The starting design is a nanobody directed at a PspA-associated domain-containing protein from Actinomycetota.

Target sequence: MIIRILGEGQYRVDESAVADLNTIDAKIEQAVEGGDQEALTAQLTALHNEIIAAGKPVADDELEDSDLILPSADATLDEVRELLEESQEGLLPG

Starting nanobody: QVQLVESGGGSVQAGGSLRLSCAASGSTFSIFAMGWFRQAPGKEREGVAALLTDSGRTYYADSVKGRFTVSLDNAKNTVYLQMNSLKPEDTALYYCAALTALGSYSGPFGNYNYWGQGTQVTVSA

Co-folded model of the target and the binder:
């Protein structure tokens, strides 16, 4: 699976590693529901760090498709709420 | 949600120039790519130019390379298409499109999830 993080880059991540991220995705939804910007920023940062740690960067000179595009860690509560309203599965598939 | 409004279309003689604008509003923070597409009567919609917001990379259809330039004004959330040396075959309805977070990227002229209503460009011989 190839994940692009806005303002960061692309990472190739195994499907099993993506499944392990569902706990963070649930915490992101909880932060949005609770109106907790500090918790949201912390969980988006944790999500990005886990993707970077578990993934392999895709080289800048490659024209790679992305299976999923994720928002930056500085996204606001309202911005993430809007994305979640458009999605049926949270930020991550599954 | 992203709203896109095109402007700047009109009629011009061959060899002339036009500048199209596309103002983006709403969840503009999530935009990864902005694209210009066009559709002539009886033809399929085709990609014309695209810009990736994170890298500033631009892409052009072969038929417009060297004549068209796409650019972005971040302060106004507006993407432009500068169209020079216009030809009658450039006559079409021009659409602005955006690809946002939680979407997938399949190349600069792949599927985009937000679209404007289009602006007409007519180039007479």
């Amino acid at each position: 699976m190839i994940i692009r993080i806005l303002g960061e880059g692309q990472y190739r991540v195994d499907e099993s590693a993506v499944a392990d991220l569902n706990t963070i995705d649930a915490k992101i939804e909880q932060a949005v529901e609770g109106g907790d910007q500090e918790a949201l920023t912390a969980q988006l940062t944790a999500l990005h760090n886990e993707i970077i740690a578990a993934g392999k960067p895709v080289a800048d000179d490659e024209l790679e498709d992305s299976d999923l595009i994720l928002p930056s860690a500085d996204a606001t509560l309202d911005e993430v709420r809007e994305l979640l309203e458009e999605s049926q599965e949270g930020l991550l598939p599954g | 949600q992203v709203q896109l409004v095109e402007s700047g279309g009109g009629s011009v003689q061959a060899g002339g120039s036009l500048r199209l604008s596309c103002a983006a509003s709403g969840s503009t923070f999530s935009i990864f790519a902005m694209g210009w597409f066009r559709q002539a009567p009886g033809k399929e919609r085709e990609g014309v130019a695209a810009l990736l917001t994170d890298s500033g990379r631009t892409y052009y259809a072969d038929s417009v390379k060297g004549r068209f330039t796409v650019s972005l004004d971040n302060a106004k959330n507006t993407v432009y298409l500068q169209m020079n040396s216009l030809k009658p075959e450039d006559t079409a309805l021009y659409y602005c499109a955006a690809l946002t977070a939680l979407g997938s990227y399949s190349g600069p002229f792949g599927n985009y999830n937000y679209w404007g209503q289009g602006t007409q460009v007519t180039v007479s011989a």

Numbering runs sequentially along each chain, without an antibody scheme. The nanobody's CDR3 lies along a target strand and the loop before it: Leu102 and Gly103 form backbone hydrogen bonds with target Ile69, and Tyr105 with target Ser66. From CDR1, Phe32 rests against target Arg4, Leu6 and Ile69, while Phe29 meets a target helix at Glu79 and Leu83. In CDR2, Asp54 forms a salt bridge with target Arg4.

All structures and binding changes here come from computation, not experiment. Each variant is built on the running best and compared with it.

## Variant 1: positions 32 and 103

Leucine in place of Phe32, with aspartate in place of Gly103, is predicted to be damaging. The variant cannot be placed reliably on the target, so its contacts are unknown. Leucine may cover target Arg4, Leu6 and Ile69 less fully than the ring does, and aspartate brings negative charge toward an already acidic surface. Either could be responsible.

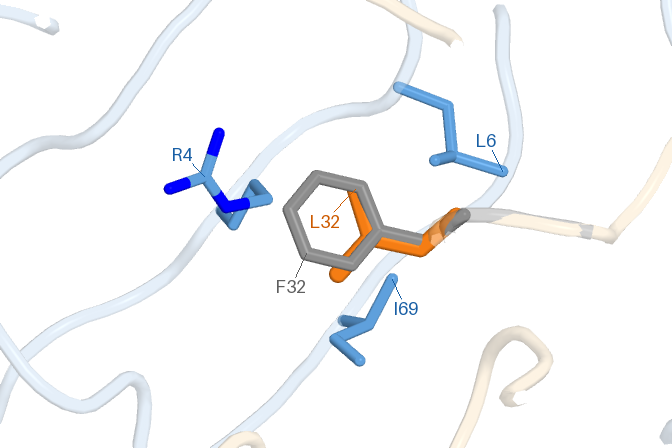
Leucine in place of Phe32 beside target Arg4, Leu6 and Ile69, with the old side chain gray, the new one orange and target residues blue. Only one of the repeated predictions is pictured each time, with dashes for its possible hydrogen bonds; the text follows the consensus of the predictions, so the two can differ.

## Variant 2: positions 57 and 105

Tyrosine in place of Arg57 and arginine in place of Tyr105 give a poorer predicted binder. In the starting design, CDR2's Arg57 hydrogen-bonds to the backbone of target Asp60, and CDR3's Tyr105 lies against target Ser66. No dependable pose emerges, but the result suggests that an acidic loop does not welcome arginine at just any position.

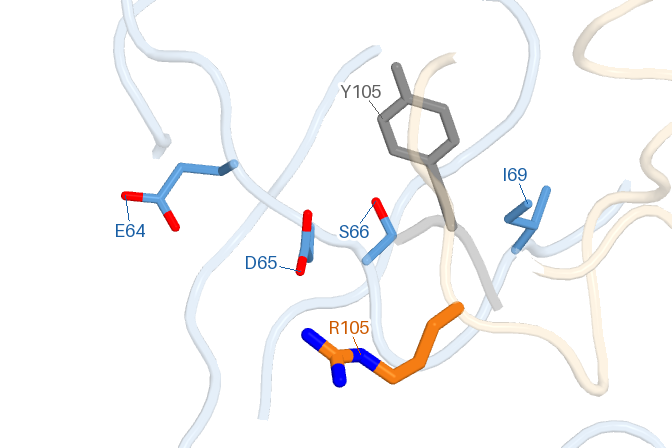
Arginine in place of Tyr105, laid onto the earlier design's pose, near target Glu64, Asp65, Ser66 and Ile69.

## Variant 3: positions 32 and 99

With leucine in place of Phe32 and glutamate in place of Leu99, the nanobody is expected to be a weaker binder. Both original side chains touch target Ile69, and a charged glutamate is probably a poor neighbor for that hydrocarbon. The new pose is uncertain. Leu32 again comes with a partner, so its own effect remains unknown.

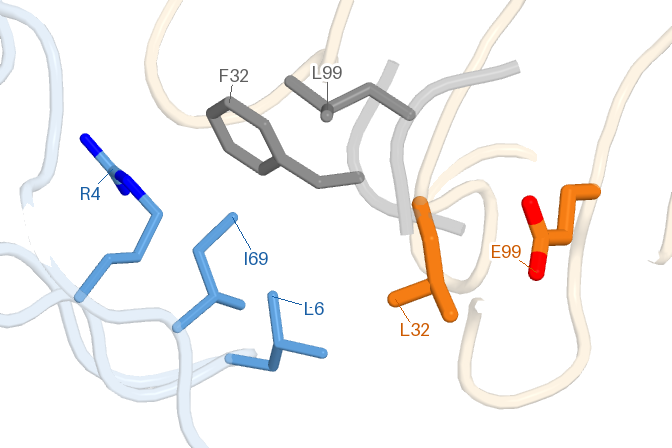
Leucine in place of Phe32 and glutamate in place of Leu99, with target Arg4, Leu6 and Ile69.

## Variant 4: positions 27 and 103

Proline in place of Ser27, together with asparagine in place of Gly103, is predicted to be advantageous. In CDR1, a hydrogen bond to target Glu82 gives way to proline resting against that residue. Asn103 keeps the backbone pairing with target Ile69. Elsewhere, the nanobody's Ser30 reaches target Leu83, and its Tyr59 and Tyr105 engage target Glu64. Both mutations restrict backbone freedom and may steady the loops. This becomes the running best.

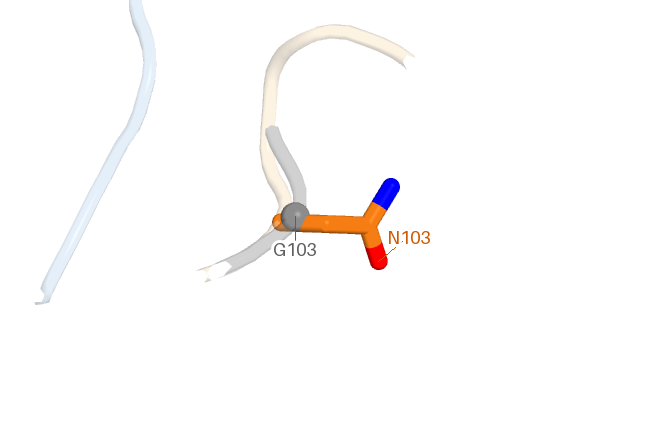
Asparagine in place of Gly103, with no target residue near enough to be drawn.

## Variant 5: positions 103 and 106

Glycine in place of Asn103 and asparagine in place of Ser106 make a poorer predicted binder. Locally, little changes: the backbone pairing with target Ile69 survives, and residue 106 still only grazes target Asp65. However, the nanobody's Tyr59 and Tyr105 release target Glu64, and its Asp54 loses a hydrogen bond to the backbone of target Gly7. This fits an indirect, loop-shaping role for Asn103, although Asn106 could also be the cause.

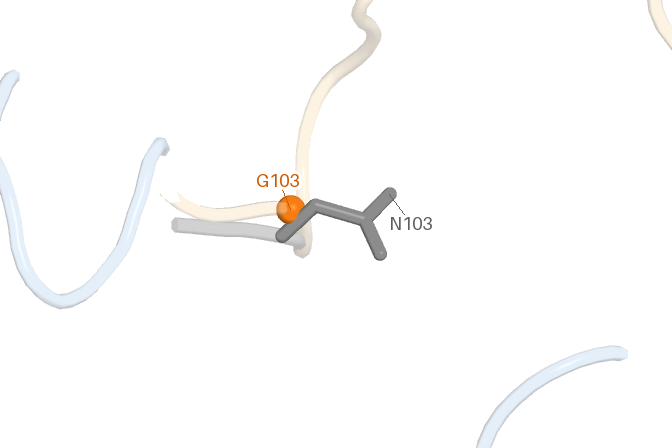
Glycine in place of Asn103, where no target residue lies within drawing range.

## Variant 6: positions 54 and 105

Asparagine in place of Asp54, plus glutamine in place of Tyr105, is predicted to be highly damaging. In the running best, Asp54 touches target Leu6 and bonds to the Gly7 backbone, while Tyr105 leans on target Glu64. Neutral asparagine may accept that hydrogen bond less well, and glutamine lacks the broad ring. The variant has no trustworthy pose to distinguish these explanations.

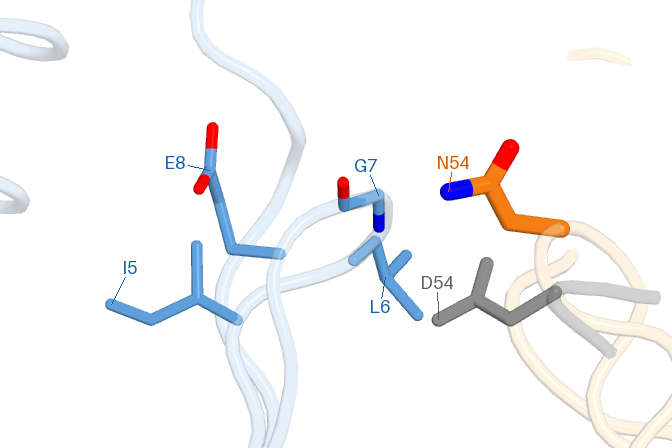
Asparagine in place of Asp54, near target Ile5, Leu6, Gly7 and Glu8.

## Variant 7: positions 59 and 101

A much weaker binder is expected from phenylalanine in place of Tyr59 and isoleucine in place of Ala101. Phenylalanine lacks the hydroxyl that bonds to target Glu64. The methyl of Ala101, in CDR3, nestles among target Ile69, Pro71 and Leu83, where a branched side chain may not fit. Crowding remains an inference, because the variant cannot be positioned with confidence.

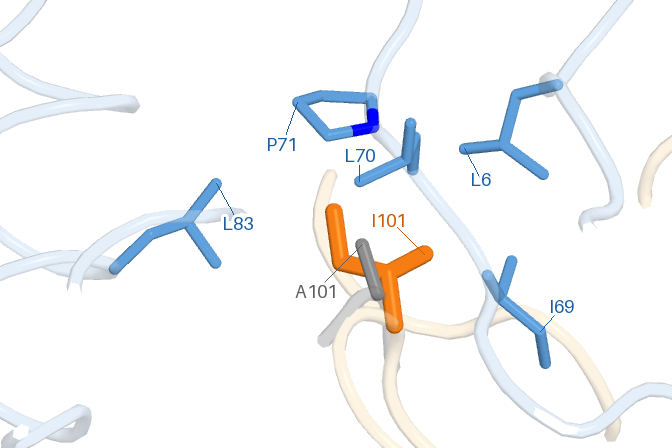
Isoleucine in place of Ala101, amid target Leu6, Ile69, Leu70, Pro71 and Leu83.

## Variant 8: position 106

Tyrosine in place of Ser106 yields a better predicted binder. Serine only brushes target Asp65, whereas tyrosine lies against target Asp65 and Asp67 and hydrogen-bonds to the latter. Its ring and hydroxyl seem well suited to an acidic loop, offering both surface and a donor. The mutation comes alone, so it earns the credit, and Tyr106 joins the running best.

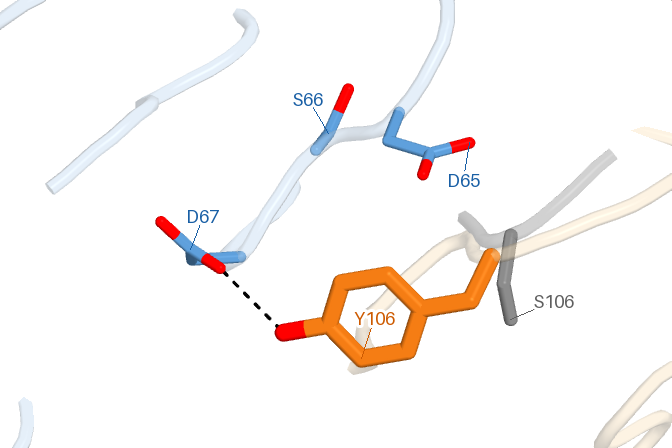
Tyrosine in place of Ser106, alongside target Asp65, Ser66 and Asp67.

## Variant 9: position 104

Glutamate in place of Ser104 is predicted to be severely damaging. This CDR3 serine sits against target Asp67, so the mutation would put a longer, negatively charged side chain beside another acid. Repulsion and crowding are plausible causes, though no reliable complex is obtained.

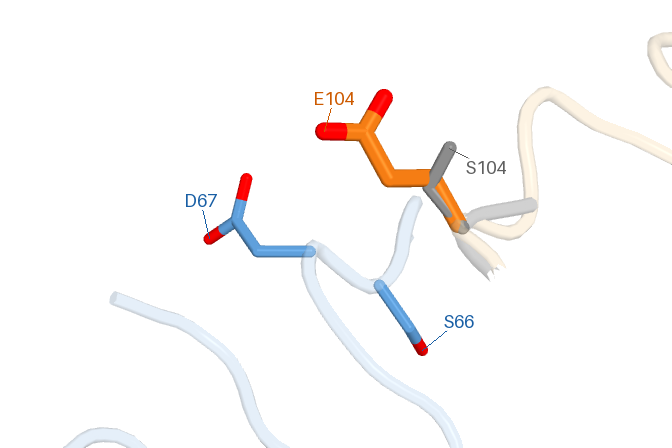
Glutamate in place of Ser104, next to target Ser66 and Asp67.

## Variant 10: positions 29 and 102

Arginine in place of Phe29 and phenylalanine in place of Leu102 are predicted to be tolerated, with little net change. Arg29 trades contact with target Ala75 and Leu83 for salt bridges to target Asp74 and Glu79. Phe102 keeps its backbone pairing and spreads across target Leu70, Pro71, Val80, Leu83 and Leu84, but leaves Leu91. Meanwhile, the nanobody's Pro27 loses target Glu82, and its Tyr114 loses a hydrogen bond to target Glu86. Gains and losses may cancel, and the running best stands.

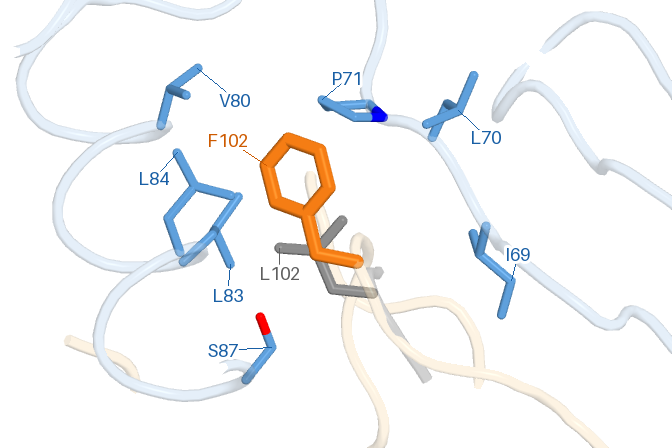
Phenylalanine in place of Leu102, among target Ile69, Leu70, Pro71, Val80, Leu83, Leu84 and Ser87.

## Variant 11: positions 29 and 59

Arginine in place of Phe29, now with histidine in place of Tyr59, is expected to give a stronger binder. Arg29 again forms salt bridges with target Asp74 and Glu79, and also bonds to the Asp74 backbone. His59 retains the hydrogen bond to target Glu64 while settling against it. The nanobody's Leu102 gains target Leu84, and its Gly107 backbone bonds to target Asp65. Better matching of the acidic surface probably helps, though neither mutation is isolated. Both enter the running best.

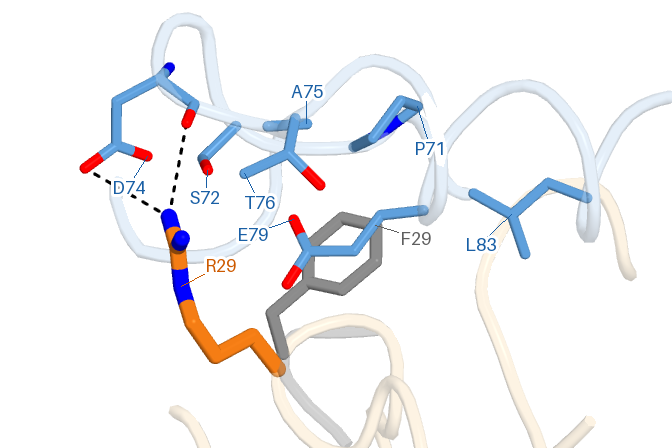
Arginine in place of Phe29, with surrounding target residues including Asp74, Ala75, Glu79 and Leu83.

## Variant 12: positions 55 and 57

Tyrosine in place of Ser55 and serine in place of Arg57 produce a far poorer predicted binder. Tyr55 turns a glancing contact with target Asp60 into packing and a hydrogen bond. But Arg57, which by now forms a salt bridge with target Glu64, gives way to a serine with no lasting contact. The nanobody's Leu52 also leaves Glu64, and its His59 and Tyr105 lose their hydrogen bonds to it. That network appears to outweigh the gain at Asp60.

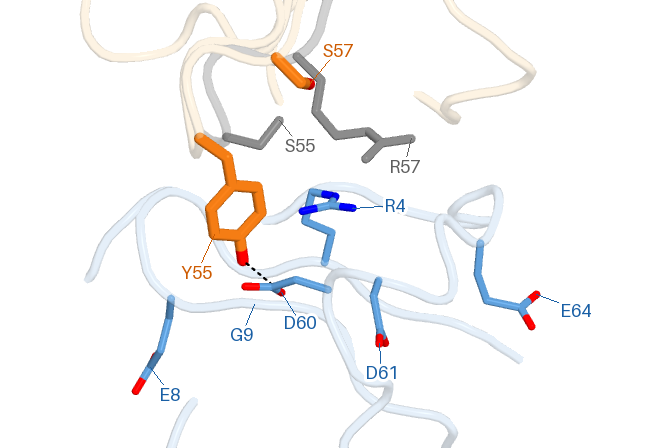
Tyrosine in place of Ser55 and serine in place of Arg57, near target residues including Arg4, Asp60, Asp61 and Glu64.

## Variant 13: position 107

With glutamate in place of Gly107, a much weaker binder is expected. This CDR3 glycine bonds through its backbone to target Asp65. Glutamate could repel that aspartate or disfavor a loop shape that glycine allows. The pose is too uncertain to say which.

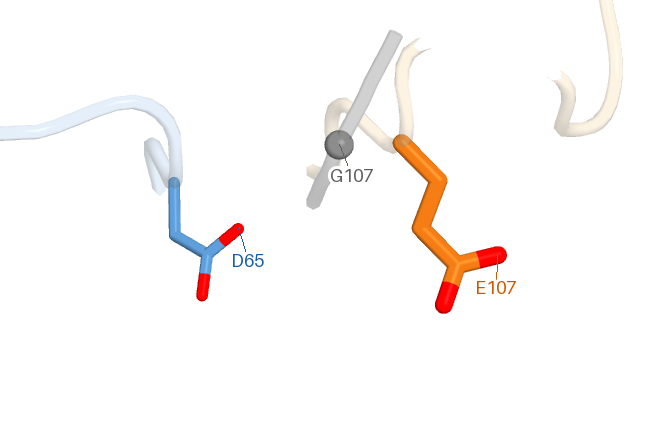
Glutamate in place of Gly107, beside target Asp65.

## Variant 14: positions 29 and 101

Asparagine in place of Arg29, combined with glutamate in place of Ala101, is predicted to be very damaging, and leaves no convincing pose. Asparagine cannot form the salt bridges to target Asp74 and Glu79. Glutamate would push bulk and charge among target Ile69, Pro71 and Leu83. Like the isoleucine variant, this fits a snug site at position 101 without proving it.

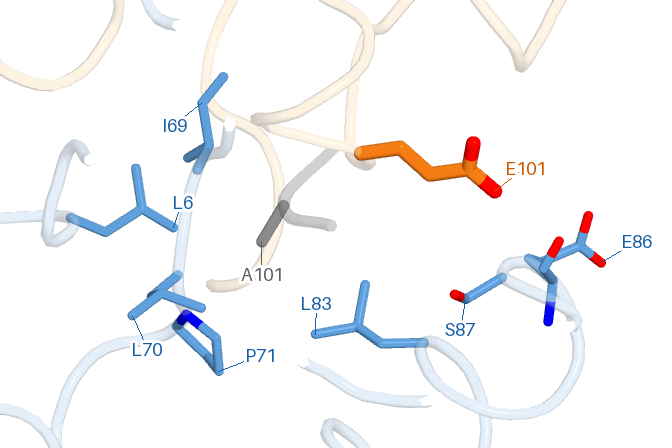
Glutamate in place of Ala101, laid onto the earlier design's pose, with target residues including Ile69, Pro71 and Leu83.

## Variant 15: positions 102 and 104

Alanine in place of Leu102 and threonine in place of Ser104 make a markedly poorer predicted binder. Ala102 preserves the backbone pairing with target Ile69 but gives up target Leu83, Leu84, Ser87 and Leu91. Thr104 stays against target Asp67 and adds a hydrogen bond to its backbone. Lost hydrophobic burial is the likelier explanation.

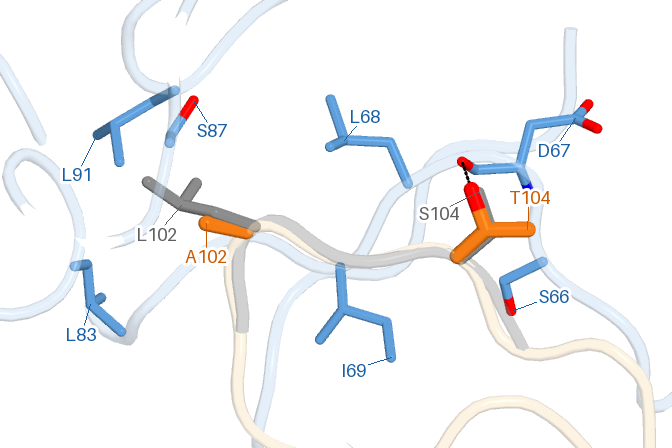
Alanine in place of Leu102 and threonine in place of Ser104, with target residues including Asp67, Ile69, Leu83, Ser87 and Leu91.

## Variant 16: positions 29 and 106

A far weaker binder is expected with asparagine in place of Arg29 and methionine in place of Tyr106. Asn29 keeps only a hydrogen bond to target Glu79, while Met106 loses target Asp67 and scarcely reaches Asp65. The nanobody's Leu52, Arg57 and His59 also lose interactions with target Glu64. Weakening both acidic patches together probably accounts for the large drop.

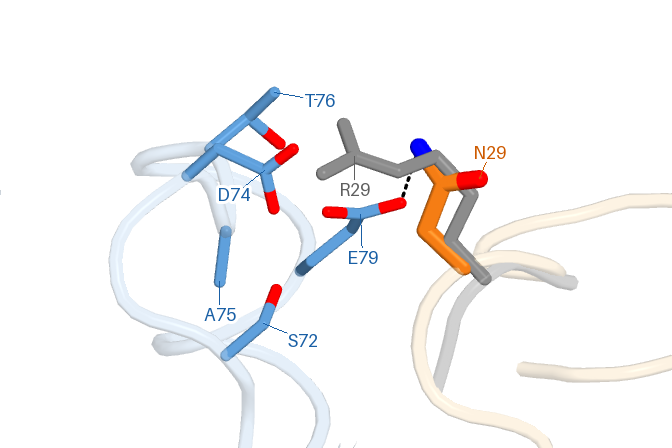
Asparagine in place of Arg29, near target Ser72, Asp74, Ala75, Thr76 and Glu79.

## What the target favors

The overall best is variant 11, which carries Pro27, Arg29, His59, Asn103 and Tyr106. It is a far better predicted binder than the start, with a confidently modelled interface.

Final nanobody: QVQLVESGGGSVQAGGSLRLSCAASGPTRSIFAMGWFRQAPGKEREGVAALLTDSGRTHYADSVKGRFTVSLDNAKNTVYLQMNSLKPEDTALYYCAALTALNSYYGPFGNYNYWGQGTQVTVSA

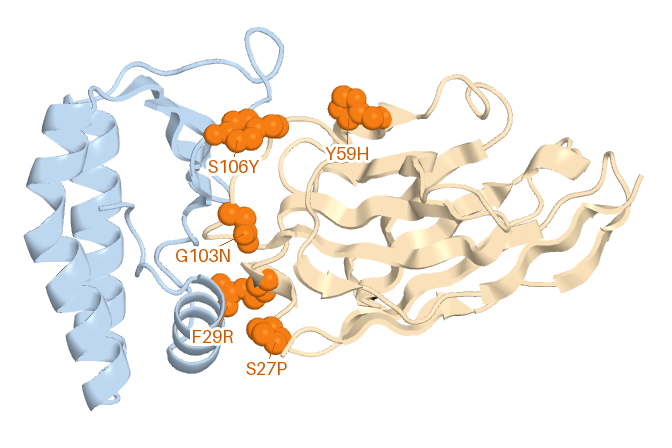
The final complex, with the target pale blue, the nanobody pale orange and side chains that differ from the start as orange spheres.

The predictions favor a hydrophobic center held in register by CDR3 backbone bonds to target Ile69 and Ser66. They point to a small side chain at nanobody position 101, a sizeable hydrophobic one at 102 against target Leu83 and its neighbors, and an aromatic ring at 32 over target Leu6 and Ile69.

Around that center, they favor well-placed positive charges and hydrogen-bond donors. On the nanobody, Arg29 serves target Asp74 and Glu79; Arg57, His59 and Tyr105 converge on target Glu64; and Tyr106 covers target Asp65 and Asp67. Pro27 and Asn103 may help by shaping the loops.

The clearest thing to avoid is glutamate at nanobody position 104 or 107, facing the acidic loop. The predictions also discourage enlarging Ala101, shrinking Leu102, replacing Asp54 or dismantling the network around target Glu64, although those lessons rest on paired mutations.